Side-chain changes in a minibinder against a Thermosipho DUF4130 protein

A tryptophan on a helix near the end of the target chain marked this site, flanked by leucine, isoleucine and tyrosine side chains and close to a loop with exposed backbone. The target was a DUF4130 domain-containing protein from Thermosipho, and its partner was a helical minibinder of 63 residues. Every structure and every effect on binding was computed, not measured.

Target sequence: MMVSYDGTFNGLFKLIQFCYKNNIIPDFVLKKERKISILVDLSEIEFTKKFIHDSYIFLPFLSEIKNIESLIIRYVVTKNTFLEKTLRKISKDVLTEFEKIKRKLYFLEHNGVFISSFSSNSNIIDLLFLYFLERLKNEKFIIYDEKRNIVISYNNQTRKVLKENRVNLFVQNYDPTLHLWDIYQKSITA

Starting binder: MLTEEERFEKGLEKLFKKIEENKDEISEEAAEKLLKNFFLHHPSPNQSLFQRAKRKAIEKIRQ

The predicted pose of the binder on its target:
């Protein structure tokens, strides 16, 4: 059986609740809309923060493993111990990648805007945004996911999410601080 | 196990060491960019400690 949602975390959470209440285990889960980000707006930040460390729903969802949504729903409905172990493993991999990228993320300031980019297997740009928002809430900043061509920009309590070509977003001259930051990060992760 | 304060202090010390090793190749402005990024990445467990470390680091770079 096939079910659908809008591709956001809030949409997934509502779908899971529906499937649990009705004892539905779908074969396939389809994203009905092509949302760029898993967060629709800033009002969803507090809802998402409740689940940032969830090993069975939120973190596996970020993995972008094919049809991961059906695996999550099957676990929630059945509580199968093999699925539990599988989801925890996926979650640990996502979190490990997030922590690694979070430490490496480097901001350059151009015309009063802090700009950073990264590439990752997991879809972690919203996690990075939430983490750095607390540190940059009074600043203008941009985080760019190079793999997915997704940009999140923040200015004056306003978040914008765009699909963007790398060439149009960032013109980088050589900056030795990027190299030194990478060397430094490697020295503390030995 | 290191505390958050100890990790902060050791991380900052290592960053200073890297800056010193490359002193002839980077400007004071470049060193300040590195320190700003360090402080963006390390939430302070103690605001007094954090502000003193930040001030000391800036003064040391400007020597």
């Amino acid at each position: 059986m096939m079910v659908s949602y809008d591709g956001t975390f809030n949409g997934l959470f509502k779908l899971i609740q529906f499937c649990y209440k009705n004892n539905i285990i779908p074969d396939f889960v389809l994203k009905k809309e092509r949302k760029i980000s898993i967060l629709v707006d800033l009002s969803e930040i507090e809802f998402t923060k409740k689940f940032i460390h969830d090993s069975y729903i939120f973190l596996p969802f970020l993995s972008e493993i094919k049809n991961i949504e059906s695996l999550i729903i099957r676990y929630v409905v059945t509580k199968n111990t093999f699925l539990e172990k599988t989801l925890r493993k996926i979650s640990k991999d996502v979190l490990t990648e997030f922590e690694k990228i979070k430490r490496k993320l480097y901001f350059l300031e151009h015309n009063g805007v802090f700009i950073s980019s990264f590439s990752s297997n997991s879809n972690i740009i919203d996690l990075l945004f939430l983490y750095f928002l607390e540190r940059l809430k009074n600043e203008k900043f941009i985080i760019y996911d190079e793999k997915r061509n997704i940009v999140i920009s923040y200015n004056n309590q306003t978040r914008k999410v765009l699909k963007e070509n790398r060439v149009n977003l960032f013109v980088q001259n050589y900056d030795p601080t990027l190299h030194l930051w990478d060397i430094y990060q490697k020295s503390i992760t030995a | 196990m290191l505390t958050e304060e100890e990790r902060f202090e050791k991380g900052l010390e290592k960053l200073f060491k890297k800056i010193e090793e490359n002193k002839d190749e980077i400007s004071e402005e470049a060193a300040e960019k590195l320190l700003k990024n360090f402080f963006l990445h390390h939430p302070s467990p103690n605001q007094s400690l954090f502000q003193r470390a930040k001030r000391k680091a800036i003064e040391k770079i400007r020597q």

Binder residues are numbered up to 63, and every residue numbered above 100 belongs to the target. At the start, the binder's first helix lay along target residues Leu180, Ile183, Tyr184 and Ile188. Its second helix met the tryptophan, Trp181, and the loop from Leu105 to Phe107. Each mutant carried one change to the running best and was compared with it.

The first mutant had glutamine in place of Lys33, a second-helix residue that formed a salt bridge with Asp175. The change was predicted to be tolerated, with no gain, and was not kept. Gln33 touched Glu109 and hydrogen-bonded to its backbone, while the backbone of His41 lost a hydrogen bond to Tyr131. The polar gains and losses may have cancelled.

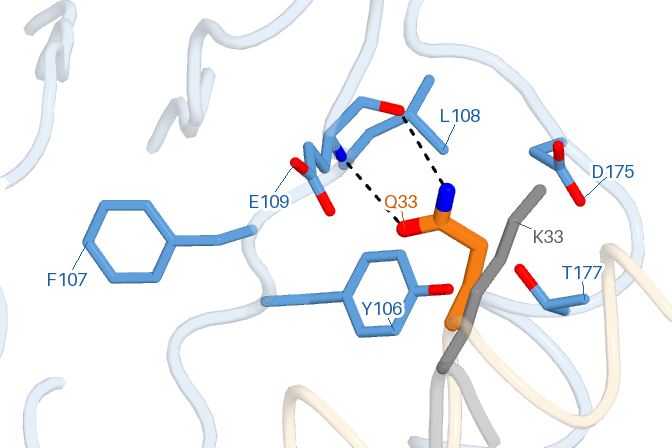
Glutamine (orange) in place of Lys33 (gray), with target residues including Glu109 and Asp175 in blue. These views use one predicted model apiece and draw its polar contacts as dashes; the text follows the consensus of the predictions, so the two can differ.

On the first helix, arginine was tried in place of Lys18, which lay against Ile183 and Tyr184. Computed binding stayed about level, so lysine remained. Arg18 touched only Ile183, and one long, positively charged side chain apparently served about as well as another.

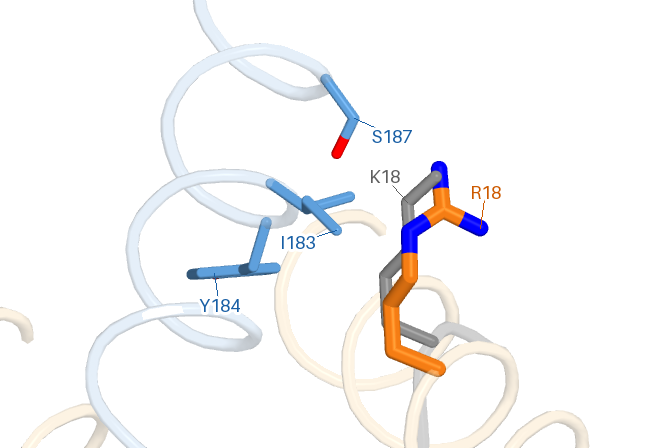
Arginine in place of Lys18, with target residues Ile183, Tyr184 and Ser187.

A turn earlier, isoleucine went in place of Lys14, which rested on Ile188. This mutant outperformed the start in silico and became the running best. Ile14 reached both Tyr184 and Ile188, and His41 gained a hydrogen bond to the backbone of Arg103. A branched hydrocarbon probably suited this nonpolar face of the target helix better than a charged chain.

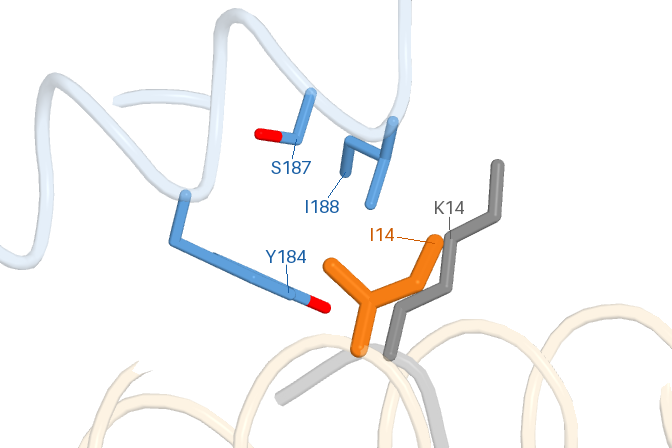
Isoleucine in place of Lys14, beside the target's Tyr184 and Ile188.

Next came arginine in place of Leu40, a second-helix residue that contacted Phe107 and Leu136 and hydrogen-bonded through its backbone to Arg135. Computed binding went down sharply, and the change was dropped. No reliable bound structure emerged, though a plausible explanation is the cost of burying a charge among nonpolar groups and near the positive Arg135.

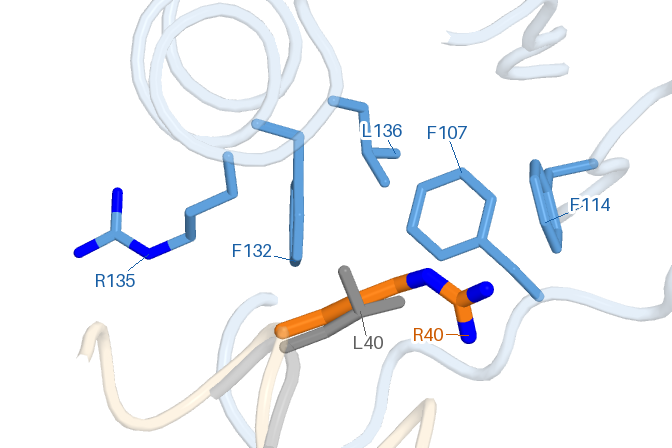
Arginine in place of Leu40, with target residues Phe107, Arg135 and Leu136.

Another mutant carried isoleucine in place of Gly11, a first-helix residue whose backbone hydrogen-bonded to Tyr184. The change was predicted to improve binding and was carried forward. Ile11 kept that bond and added contact with Ile188. The extra nonpolar surface likely helped, and replacing a flexible glycine may also have steadied the helix.

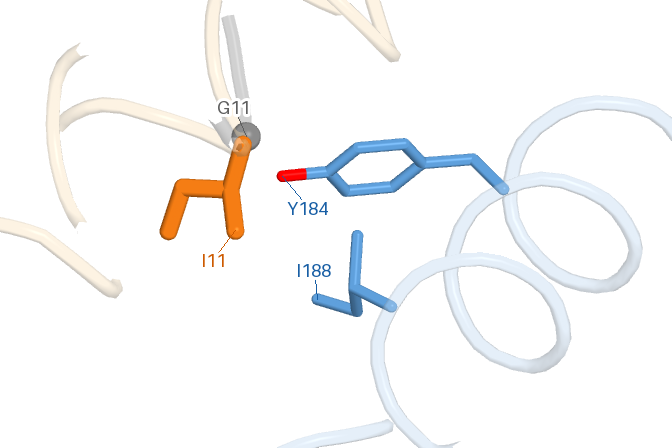
Isoleucine in place of Gly11, near the target's Tyr184 and Ile188.

Isoleucine was then put in place of Lys18, which in the running best touched only Ile183. Computed binding went up, and Ile18 joined Ile11 and Ile14. It spanned Leu180, Ile183 and Tyr184, although Ile11 lost its backbone bond and Ile14 its contacts with Tyr184 and Ile188. Since arginine had made little difference here, the gain plausibly came from covering this patch with an uncharged, nonpolar side chain.

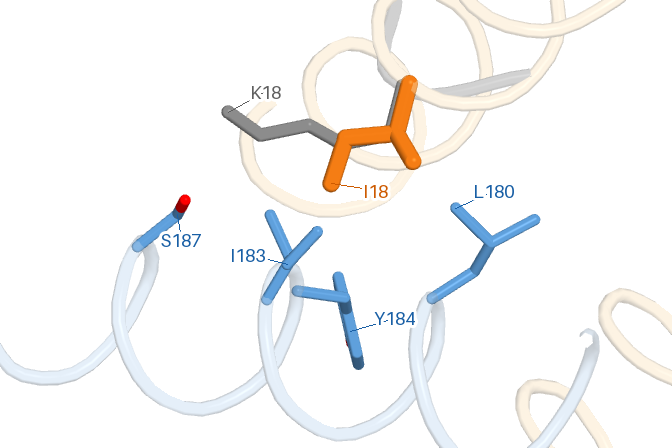
Isoleucine in place of Lys18, with target residues Leu180, Ile183 and Tyr184.

The following mutant had valine in place of Asn37. This second-helix asparagine sat against Tyr106, Phe107 and Trp181 and hydrogen-bonded to the backbone of Phe107. The change was predicted to be severely damaging and was discarded. The complex could not be modelled with confidence, but valine's side chain cannot form hydrogen bonds, so the loop backbone may have been left without a partner.

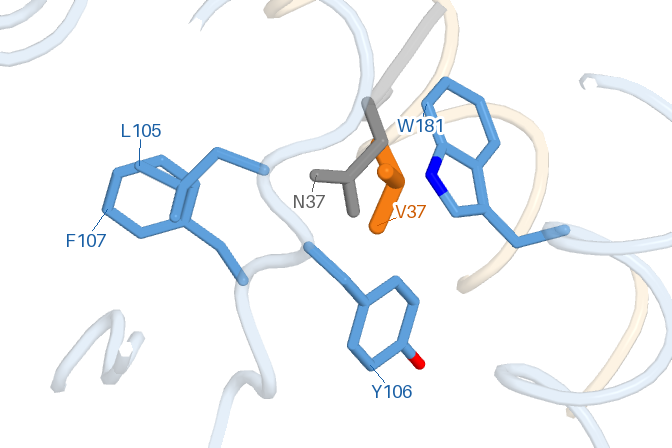
Valine in place of Asn37, with the target's Tyr106, Phe107 and Trp181.

Glutamine was tried in place of Leu40, which now touched Arg135 and Leu136 and retained its backbone bond to Arg135. The mutant underperformed the running best in silico by a wide margin, so leucine stayed. Its placement on the target was uncertain. Because glutamine is neutral, the result suggested that polarity, and not just arginine's charge, was unwelcome here.

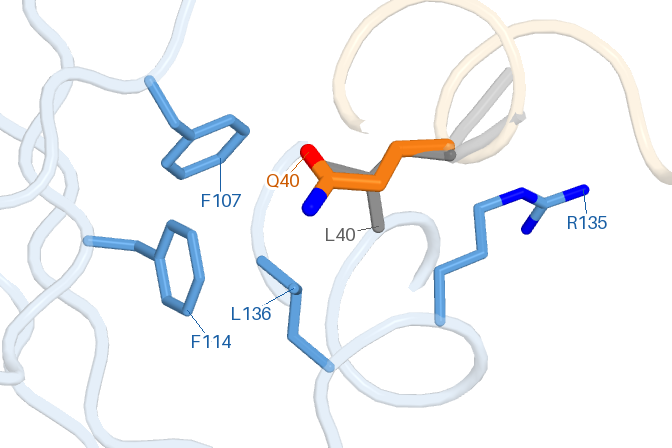
Glutamine in place of Leu40, with target residues Phe107, Phe114, Arg135 and Leu136.

At the end of the second helix, alanine went in place of His41. The histidine hydrogen-bonded to the backbones of Lys102, Arg103 and Leu105 and lay against Arg103, Phe132 and Trp181. Predicted binding was essentially unchanged, and histidine was retained. Ala41 still touched Arg103 and bonded through its backbone to Tyr131, while Ile14 regained Ile188 and Phe38 met Trp181. These adjustments may have compensated, or the histidine's bonds may have been worth little more than bonds to water.

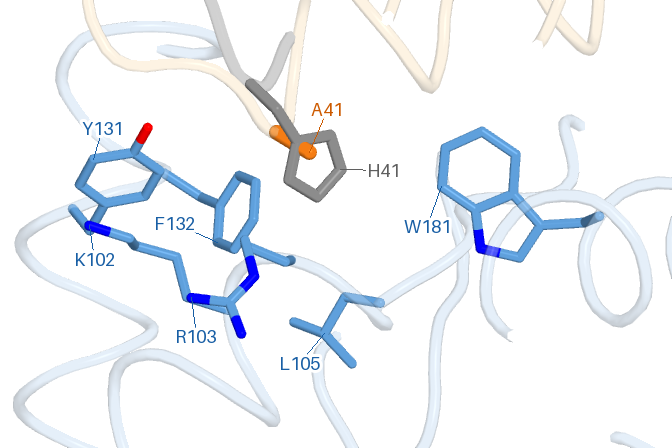
Alanine in place of His41, with the target's Arg103, Tyr131, Phe132 and Trp181.

Back on the first helix, a mutant carried lysine in place of Leu15, which leaned on Tyr184. This was predicted to impair binding greatly and was not adopted. No dependable model of the complex resulted. The charge probably disrupted nonpolar packing against the tyrosine ring, or perhaps within the binder itself.

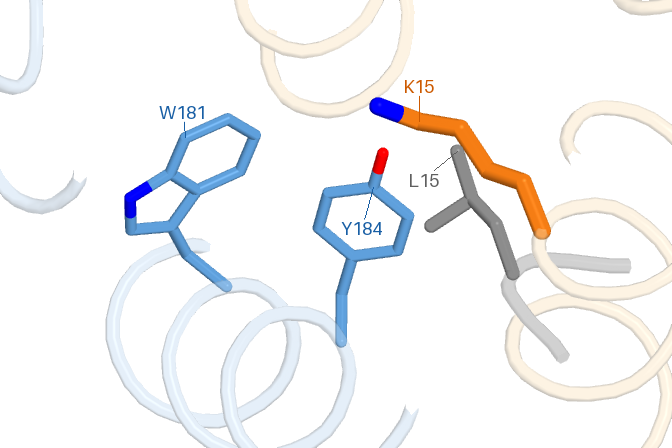
Lysine in place of Leu15, near target residues Trp181 and Tyr184.

Lysine was also tried in place of His41, with its bonds to the target backbone and its contacts with Arg103, Phe132 and Trp181. The mutant roughly matched the running best in silico and did not replace it. Lys41 touched Arg103 and Phe132, kept the bond to Leu105 and bonded through its own backbone to Tyr131. Elsewhere, Leu34 lost contact with Tyr106 and Leu40 no longer lay against Arg135. Together with alanine, this suggested a permissive position.

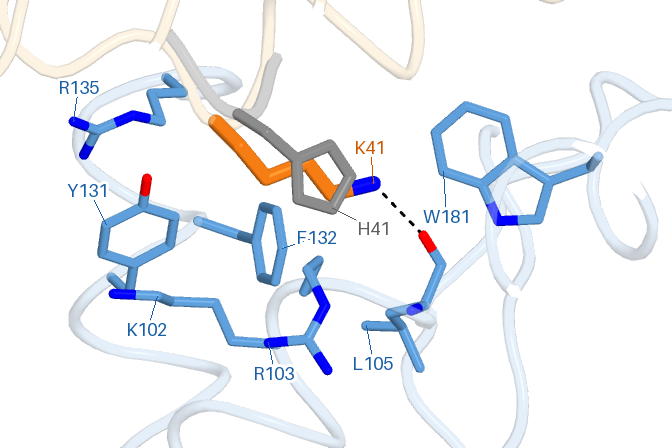
Lysine in place of His41, with target residues Arg103, Leu105, Tyr131 and Phe132.

The next change was phenylalanine in place of Leu34, a second-helix residue nestled among Tyr106, Thr177, Leu180 and Trp181. Computed binding fell steeply, and leucine was kept. The ring touched Leu180, Trp181 and Tyr184 but neither Tyr106 nor Thr177. Leu15 lost Tyr184 and Ile18 lost Leu180, while Ile14 and His42 gained contact with Tyr184. The larger side chain seemed to fit poorly and to displace its neighbours.

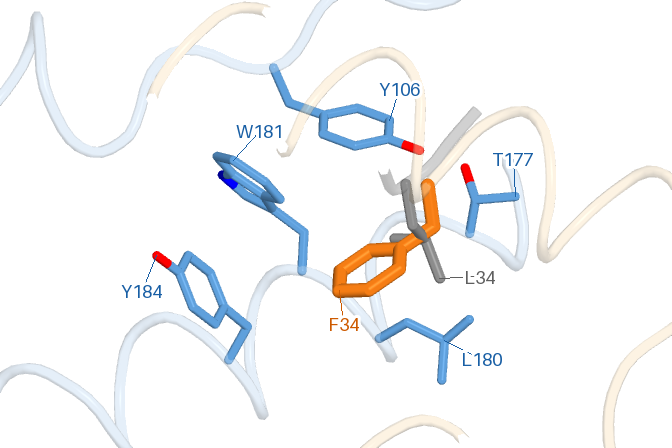
Phenylalanine in place of Leu34, with the target's Tyr106, Thr177, Leu180, Trp181 and Tyr184.

Threonine in place of Leu34 put a smaller, polar group where leucine met those same target residues. It was predicted to be highly damaging and was set aside. The modelling gave no trustworthy arrangement of the two proteins, but threonine probably left this largely nonpolar pocket underfilled.

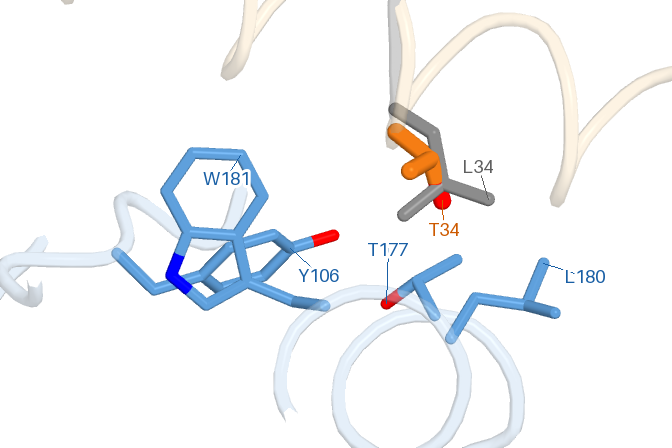
Threonine in place of Leu34, with target residues Tyr106, Thr177, Leu180 and Trp181.

Methionine was then put in place of Asn37, the partner of the Phe107 backbone and a neighbour of Tyr106 and Trp181. In silico the mutant underperformed badly, and asparagine stayed. New contacts could not be reliably assigned. With both a short and a long nonpolar replacement faring poorly, the asparagine's compact, hydrogen-bonding amide was the likely requirement.

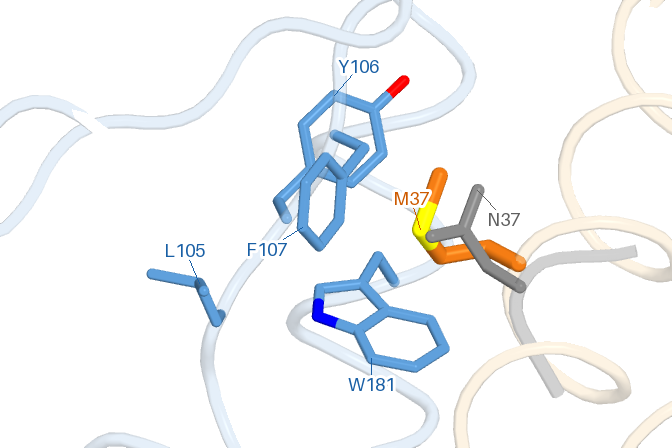
Methionine in place of Asn37, beside the target's Tyr106, Phe107 and Trp181.

Isoleucine in place of Leu34 offered an isomer of the side chain that touched Tyr106, Thr177, Leu180 and Trp181. The change was predicted to impair binding heavily and was rejected. Ile34 reached only Thr177 and Leu180. Ile14 regained Tyr184 and Ile188, but Ile18 no longer lay against Leu180, nor Leu40 against Arg135. Branching closer to the backbone apparently kept isoleucine from the aromatic rings, and all three replacements pointed to a need for leucine's shape.

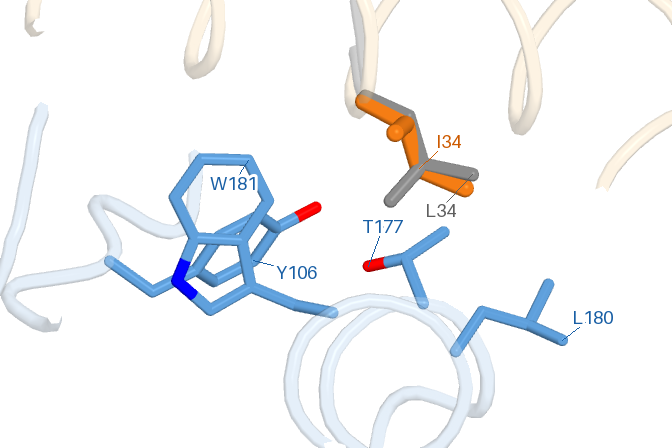
Isoleucine in place of Leu34, among the target's Tyr106, Thr177, Leu180 and Trp181.

Phenylalanine went in place of Leu40, which touched Arg135 and Leu136 and bonded through its backbone to Arg135. The change was predicted to be advantageous and was kept. Phe40 gave up Arg135 and settled against Phe107, Phe114 and Leu136. Ile14 also recovered Tyr184 and Ile188, and His41 its backbone bond to Tyr131. An aromatic ring probably filled this nonpolar patch more fully, consistent with the poor results for arginine and glutamine.

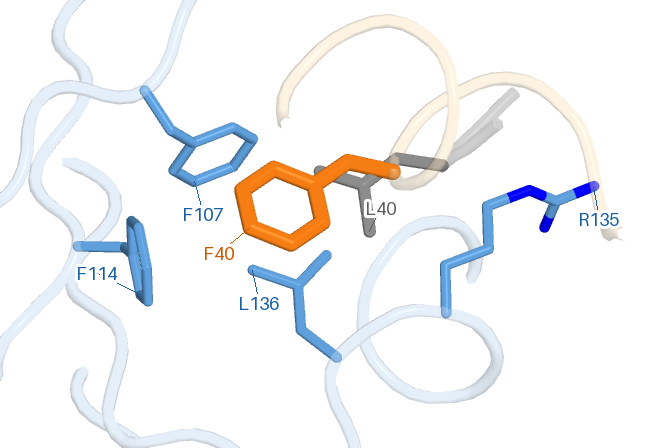
Phenylalanine in place of Leu40, with target residues Phe107, Phe114 and Leu136.

The best design overall had isoleucine in place of each of Gly11, Lys14 and Lys18, and phenylalanine in place of Leu40. It far outperformed the start in silico, and its interface was modelled with confidence.

Final binder: MLTEEERFEKILEILFKIIEENKDEISEEAAEKLLKNFFFHHPSPNQSLFQRAKRKAIEKIRQ

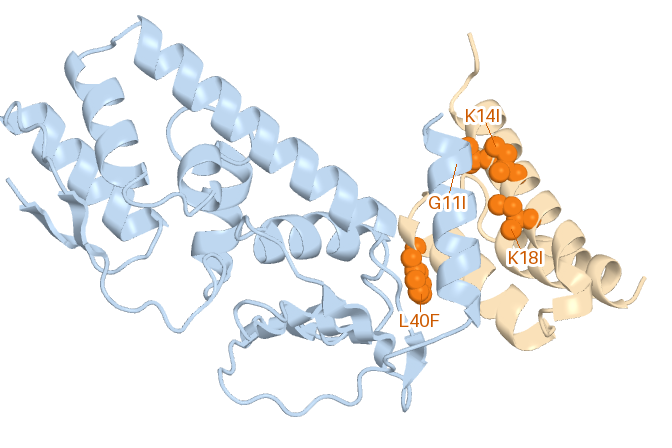
The final complex, with the target pale blue, the binder pale orange and the side chains that differ from the start as orange spheres.

The predictions favored a nonpolar face on the binder's first helix, with Ile11, Ile14, Leu15 and Ile18 covering the target helix from Leu180 to Ile188. On the second helix they favored leucine at position 34 against Tyr106 and Trp181, asparagine at 37 to pair with the Phe107 backbone, and phenylalanine at 40 against Phe107, Phe114 and Leu136. Positions 33 and 41 tolerated the replacements tried, despite their polar contacts. The changes to avoid, by these predictions, were a positive charge at 15, a different size or branching at 34, a nonpolar side chain at 37, and a polar or charged one at 40.